# Nanobody interface with a GIY-YIG domain-containing protein

A leucine on a helix of the target, a GIY-YIG domain-containing protein from Pseudomonadota, meets two loops of the nanobody: CDR2 hydrogen-bonds to its backbone while CDR3 packs against it. The structures and binding effects described here may be plausible, but they are computed, not measured.

Target sequence: MWHLYLLECKGGAYYAGITNNLDARFKAHLDGKGAKFTRANPPLKVLVSKQYANRSEASIAEAQLKRLPRSEKLAFFER

Starting nanobody (VHH): QWQLVESGGGLVQAGGSLRLSCTASGFSIRPSAMGWYRQTAGNEREWVAFINTRGGTNYADSVKGRFTISRDNAKNTVYLQMNSLKPEDTAVYYCAAIRVSSSRLETYWGQGTPVTVSS

The predicted pose of the binder on its target:
């Protein structure tokens, strides 16, 4: 089972990613091992996550989400 | 009950130094990322400094080179060493702990410690 998630990071910046284990991925972000962006911009809060059947579907959704302007990203998860 | 308590604030002259402490009770800071924020009246809290669970640090541009965040997991305490203080640093300083719980990030806030920097 795969998840697409959206984090609020320092300064109000958003970070999007996918994972098959939310707890492990979020811990990696807090440990400074998650991503270059979240190492420089520590995550503060999970805004939303959505489950997908497999990695391919989550990856497609991630690409679609990343193309959206910030103001539309939360609404994407309601689709 | 989980609690963060800040201390070390006060009145100091410009150019001076203060060391803020934040001690957790009811939980260990070891699995938590820790941060310092500050707030002036009528404004949103501004991020100041962050230290991850592995000791990596980041700072707001306005405090780089002047402030140092550190952690002592054995004492369950995070510190903010503030040097070369300016009147613009006057604010209430808040400690925050961020940790993973049940596929969420949970943020715990302290009550704040006021810092006043006089000219």
């Amino acid at each position: 089972m795969w998840h697409l998630y959206l984090l609020e990071c320092k300064g109000g910046a958003y970070y999007a990613g996918i994972t098959n284990n939310l707890d492990a991925r979020f811990k990696a972000h807090l440990d400074g091992k998650g991503a270059k962006f979240t190492r420089a911009n520590p995550p503060l809060k999970v805004l939303v996550s959505k489950q997908y059947a497999n990695r391919s579907e989550a990856s497609i959704a991630e690409a679609q989400l990343k193309r959206l302007p910030r103001s539309e990203k939360l609404a994407f998860f309601e689709r | 009950q989980w609690q963060l308590v800040e201390s070390g604030g006060g009145l100091v002259q410009a150019g001076g130094s203060l060391r803020l402490s934040c001690t957790a009770s009811g939980f260990s800071i070891r699995p938590s990322a820790m941060g310092w924020y500050r707030q002036t009246a009528g404004n949103e809290r501004e991020w100041v400094a962050f230290i991850n669970t592995r000791g990596g640090t980041n700072y707001a541009d306005s405090v780089k080179g002047r402030f140092t965040i550190s952690r002592d997991n054995a004492k369950n305490t995070v510190y903010l060493q503030m040097n070369s203080l300016k009147p613009e640093d006057t604010a209430v300083y808040y400690c925050a702990a961020i940790r993973v719980s049940s596929s969420r990030l949970e943020t715990y806030w302290g009550q704040g410690t006021p810092v006043t920097v006089s000219s």

Numbering is sequential along each chain and follows no antibody scheme, and the target's leucine is Leu30. Each candidate is made from and compared with the parent sequence, meaning the best design up to that point.

## CDR3 between helix and strand

L105T gives a poorer predicted binder. In the parent sequence, Leu105 of CDR3 lies between the target's Leu30 and the stretch from Pro43 to Val46. The candidate cannot be placed reliably, so its contacts are unknown, but threonine may be too short and polar for this largely hydrophobic site.

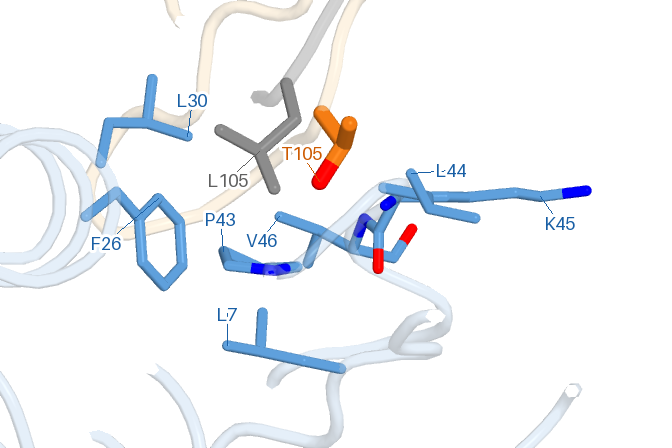
L105T is overlaid on the parent's pose near target Leu30 and Pro43 to Val46, with the old side chain gray, the new one orange and target residues blue. Only one of the repeated predictions is pictured each time, with dashes for its possible hydrogen bonds; some don't hold up in repeat predictions, and the text doesn't count them.

L105I also underperforms in silico, again without a trustworthy pose. Isoleucine matches leucine in size and hydrophobicity but branches closer to the backbone, which suggests that shape matters between the target's helix and strand. Leu105 stays.

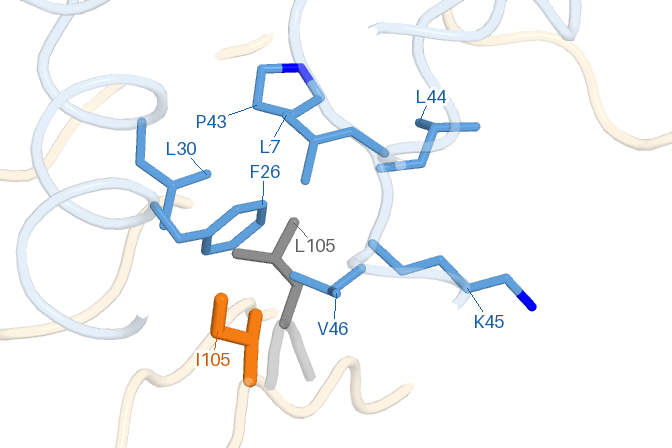
L105I is shown among target Phe26, Leu30 and Pro43 to Val46.

## The edge of CDR2

With N58T, the modelled interaction is essentially unchanged, and Asn58 is retained. Both asparagine and threonine hydrogen-bond to the backbone of target Arg39 and rest against Ala40, so either small polar residue seems able to fill this role.

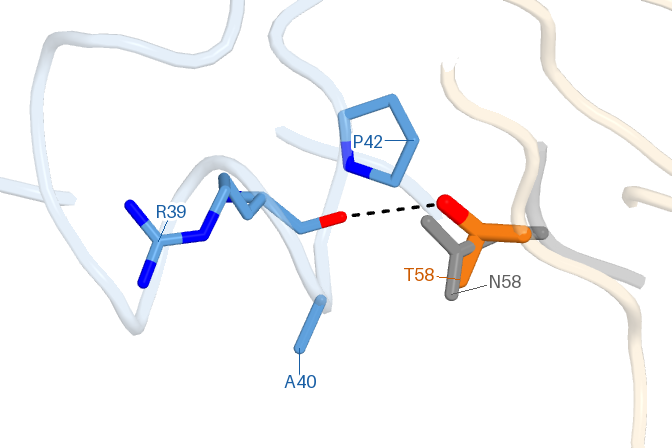
N58T appears beside target Arg39, Ala40 and Pro42.

## CDR3 along the target helix

R104T improves the modelled interface and enters the parent sequence. The binder's Arg104 only grazes target Phe26 and Val46, and threonine does the same while also brushing Asp23. Such faint contacts do not explain the gain, though a long, charged side chain may be awkward beside these hydrophobic residues.

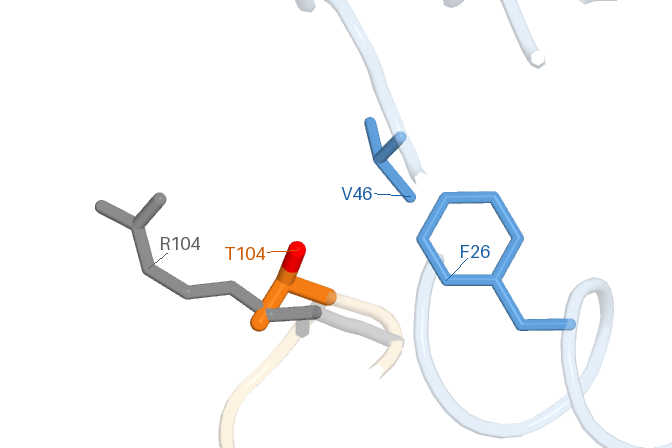
R104T is shown with target Phe26 and Val46.

S103Y performs on a par with the parent sequence in silico and is not adopted. The binder's Ser103 leans on target Leu22 and hydrogen-bonds through its backbone to Asp23. Tyrosine preserves both interactions and adds packing against Asp23, with no evident benefit.

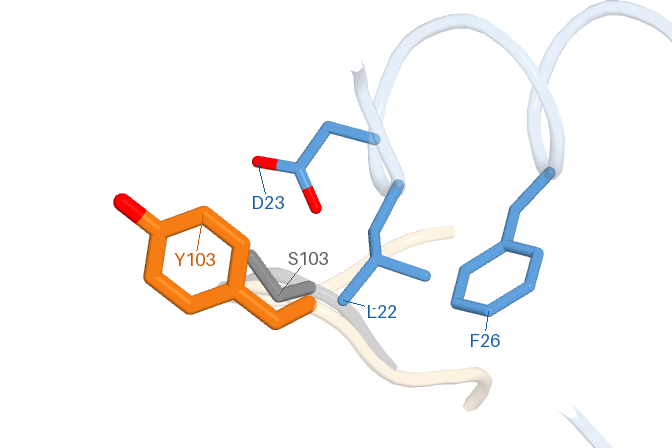
S103Y is drawn next to target Leu22, Asp23 and Phe26.

With S103I, the modelled interaction gets weaker, so serine remains. Isoleucine still touches target Leu22 and keeps the backbone bond to Asp23, leaving no lost contact to blame. One possibility is that its branched beta carbon restricts the loop's backbone unfavorably.

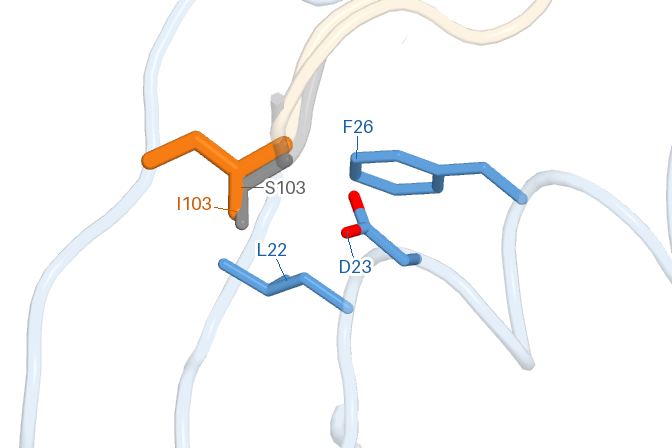
S103I is drawn next to target Leu22, Asp23 and Phe26.

L105V is a much poorer predicted binder and is set aside. The parent's leucine contacts target Leu30, Pro43, Lys45 and Val46, whereas the valine candidate has no dependable pose. Valine, threonine and isoleucine all branch at the beta carbon, so leucine's more distant fork may be what fits this space.

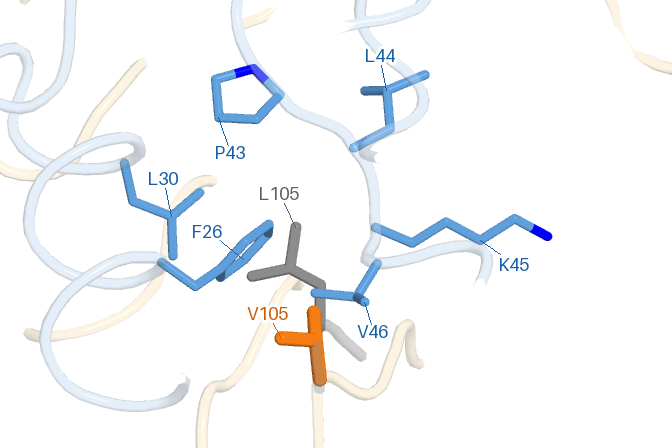
L105V is shown among target Phe26, Leu30 and Pro43 to Val46.

S103G outperforms the parent sequence in silico and is carried forward. Glycine gives up the packing against target Leu22 but retains the hydrogen bond to Asp23, which needs no side chain on the binder. Backbone freedom may be worth more here than side-chain contact, since glycine can adopt angles that strain other residues.

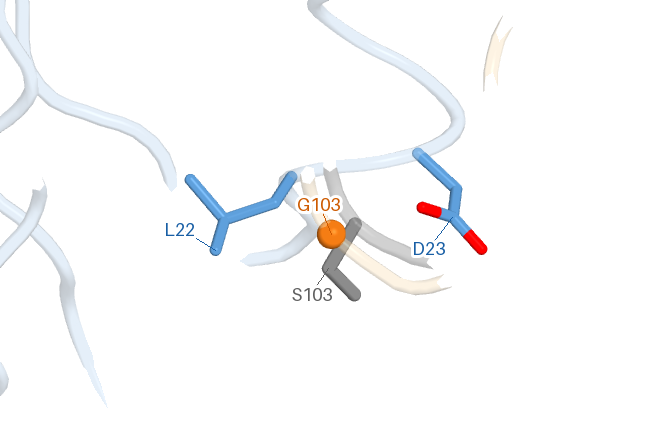
S103G appears with target Leu22 and Asp23.

S102R makes no appreciable difference to predicted binding, and Ser102 is kept. Serine and arginine alike only skim target Asp23. Although arginine brings a complementary charge, no salt bridge appears in the model.

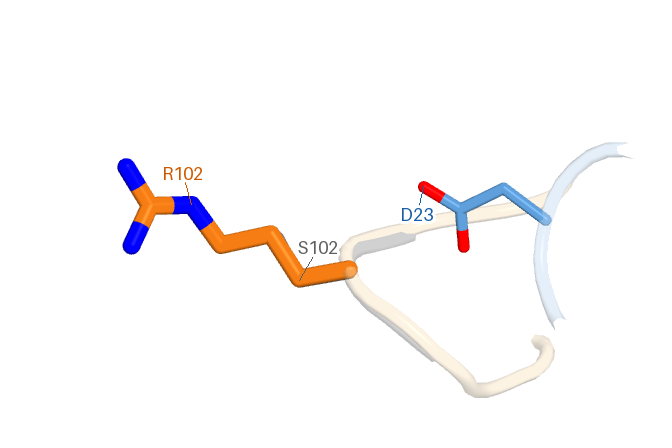
S102R is shown near target Asp23.

Under S101P, the modelled interface deteriorates sharply, and the mutation is dropped. Binder residue 101 has only marginal contact with target Asp23 either way, but its neighbors rearrange. The binder's Leu105 loses target Leu30 and Val46 and picks up Leu44. Binder Val100 leaves target Asp23 and, along with binder Ile98, gains contact with Leu30. Proline's rigid ring probably reshapes the loop.

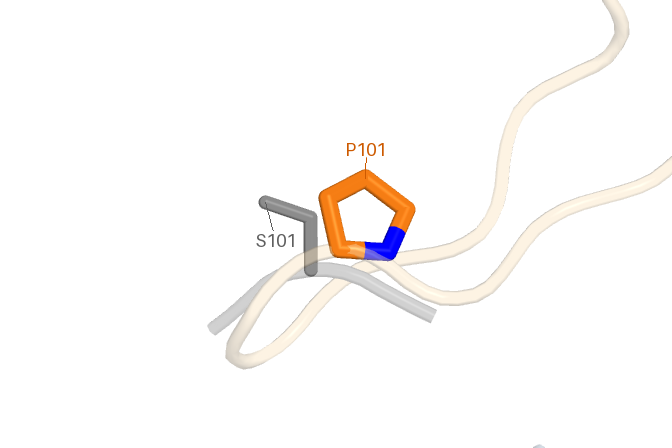
S101P is shown with no target residue close enough to be drawn.

G103F yields a poorer predicted binder than its glycine parent. Phenylalanine adds packing against target Leu22 and Asp23 and keeps the backbone hydrogen bond. As with tyrosine, extra contact brings no advantage, consistent with flexibility being the useful property. Gly103 stays.

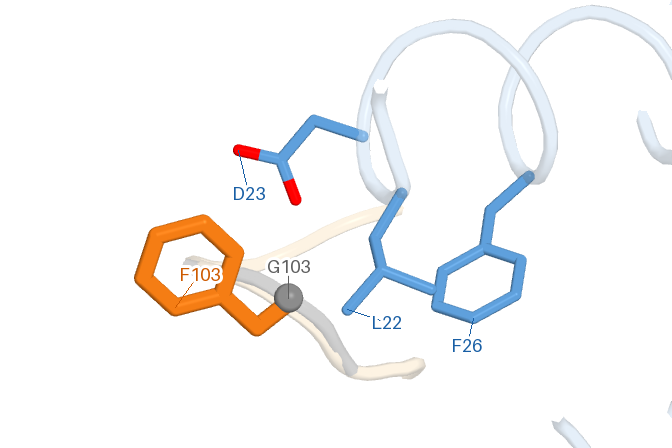
G103F is drawn beside target Leu22, Asp23 and Phe26.

R99P underperforms by a wide margin in silico and is not kept. The binder's Arg99 hardly reaches target Leu30, so lost contact is an unlikely explanation. No reliable pose emerges for the candidate, but proline removes a backbone hydrogen-bond donor and constrains the chain, which could distort CDR3.

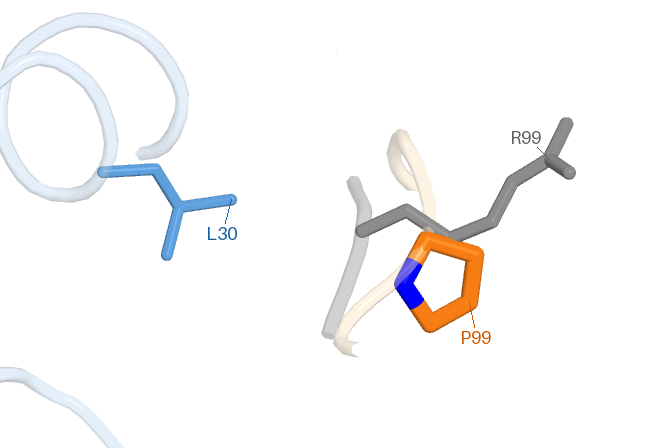
R99P is overlaid on the parent's pose near target Leu30.

T104I makes the modelled interaction far weaker, so Thr104 remains. Threonine lightly touches target Asp23, Phe26 and Val46, and isoleucine just Asp23 and Val46. The larger change is at target Leu30, which loses the binder's Leu105 and gains its Ala33, Ile98 and Val100. This resembles S101P and suggests that other contacts with Leu30 do not make up for a displaced Leu105.

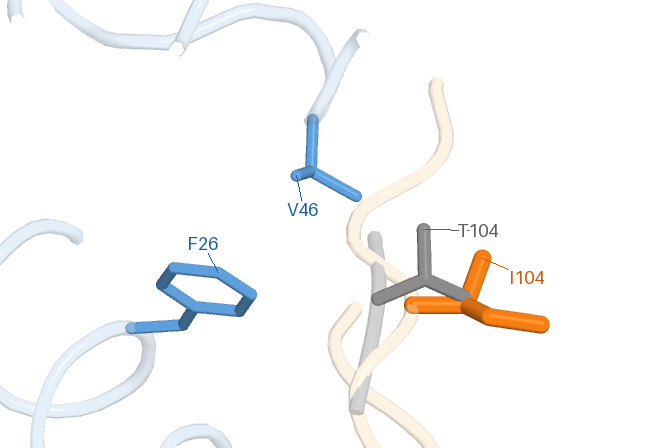
T104I is shown with target Phe26 and Val46.

## CDR2 at the end of the helix

N52W is a better predicted binder and becomes the parent sequence. Asn52 of CDR2 packs only against target Asp31. Tryptophan keeps that contact, extends to Leu30, Gly32, Arg39 and Pro42, and hydrogen-bonds to the backbone of His29. Its broad indole ring, which carries an NH donor, seems well suited to spanning these target segments. Elsewhere, binder Ala33 now meets target Leu30 and framework Trp47 meets target Pro42, although binder Arg54 comes near the like-charged target Lys27.

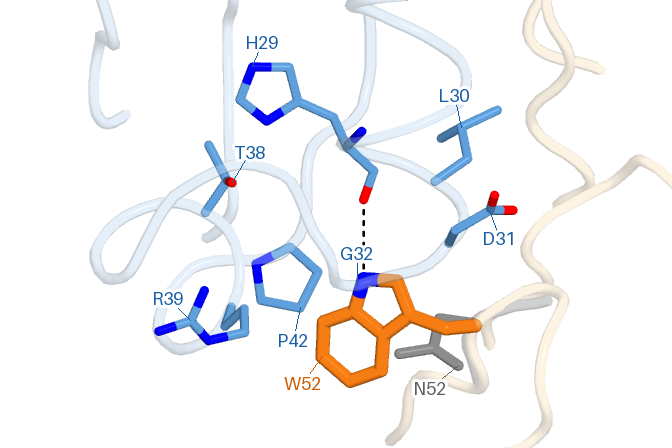
N52W is shown among target His29 to Gly32, Thr38, Arg39 and Pro42.

With W52L, the modelled interface deteriorates severely, and Trp52 is retained. Leucine still reaches target Arg39 and Pro42 but loses the hydrogen bond to His29 and the packing from Leu30 to Gly32. Binder Trp47, Asn58 and Ile98 also lose their respective contacts with target Pro42, Arg39 and Leu30, while binder Leu105 gains Pro43. Hydrophobicity alone apparently cannot replace the indole's reach and hydrogen bond.

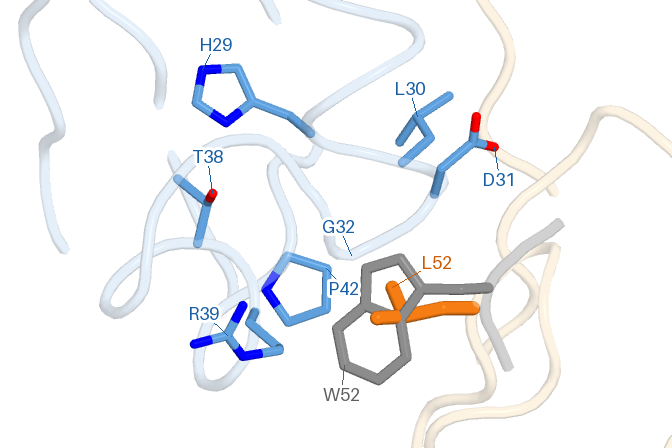
W52L is shown among target His29 to Gly32, Thr38, Arg39 and Pro42.

## The CDR3 tip beside target Asp23

S102Y leaves predicted binding about level, and the parent sequence is unchanged. Like serine and arginine, tyrosine makes only glancing contact with target Asp23, which suggests that this side chain lies mostly outside the interface.

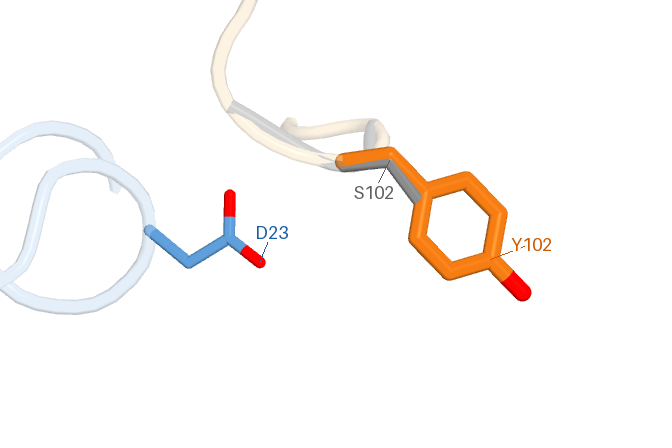
S102Y is shown near target Asp23.

## The whole interface

The best design of the series carries N52W+S103G+R104T. It is a far better predicted binder than the starting nanobody, and its interface is modelled with confidence.

Its sequence: QWQLVESGGGLVQAGGSLRLSCTASGFSIRPSAMGWYRQTAGNEREWVAFIWTRGGTNYADSVKGRFTISRDNAKNTVYLQMNSLKPEDTAVYYCAAIRVSSGTLETYWGQGTPVTVSS

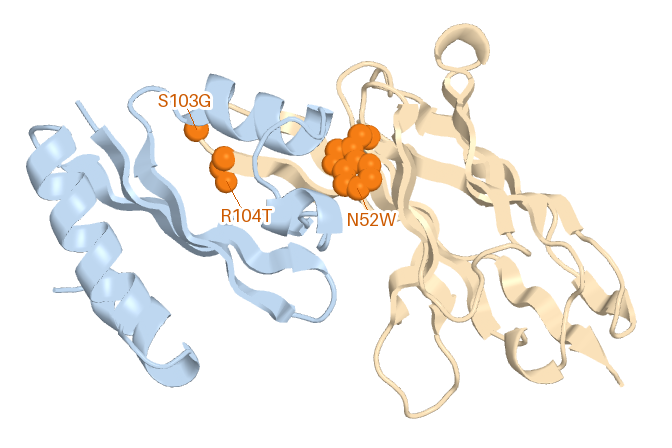
The whole complex is shown with the target pale blue, the binder pale orange and the side chains that differ from the start as orange spheres.

The predictions favor a binder that surrounds target Leu30 with both CDR2 and CDR3. In CDR2, they prefer tryptophan at 52, for broad packing and a hydrogen bond to the target's backbone, and accept asparagine or threonine at 58. In the best design, binder Thr53 also hydrogen-bonds to target Leu30 and Asp31, binder Arg54 forms a salt bridge with Asp31, and the binder's aromatic Trp47 and Phe50 cover target Pro42, though these positions are not varied here.

In CDR3, the predictions favor leucine at 105, lying against target Phe26, Leu30, Lys45 and Val46, together with glycine at 103 and the small, polar threonine at 104. Position 102 tolerates serine, arginine or tyrosine. Among the binder's untested residues, Val100 packs along the target helix, while Ile98, Thr107 and Trp109 gather around target Leu44.

The models disfavor beta-branched residues at binder position 105, proline at 99 or 101, isoleucine at 103 or 104, and leucine at 52. Added bulk at the CDR3 tip brings no predicted gain, and preserving the loop's shape appears to matter more.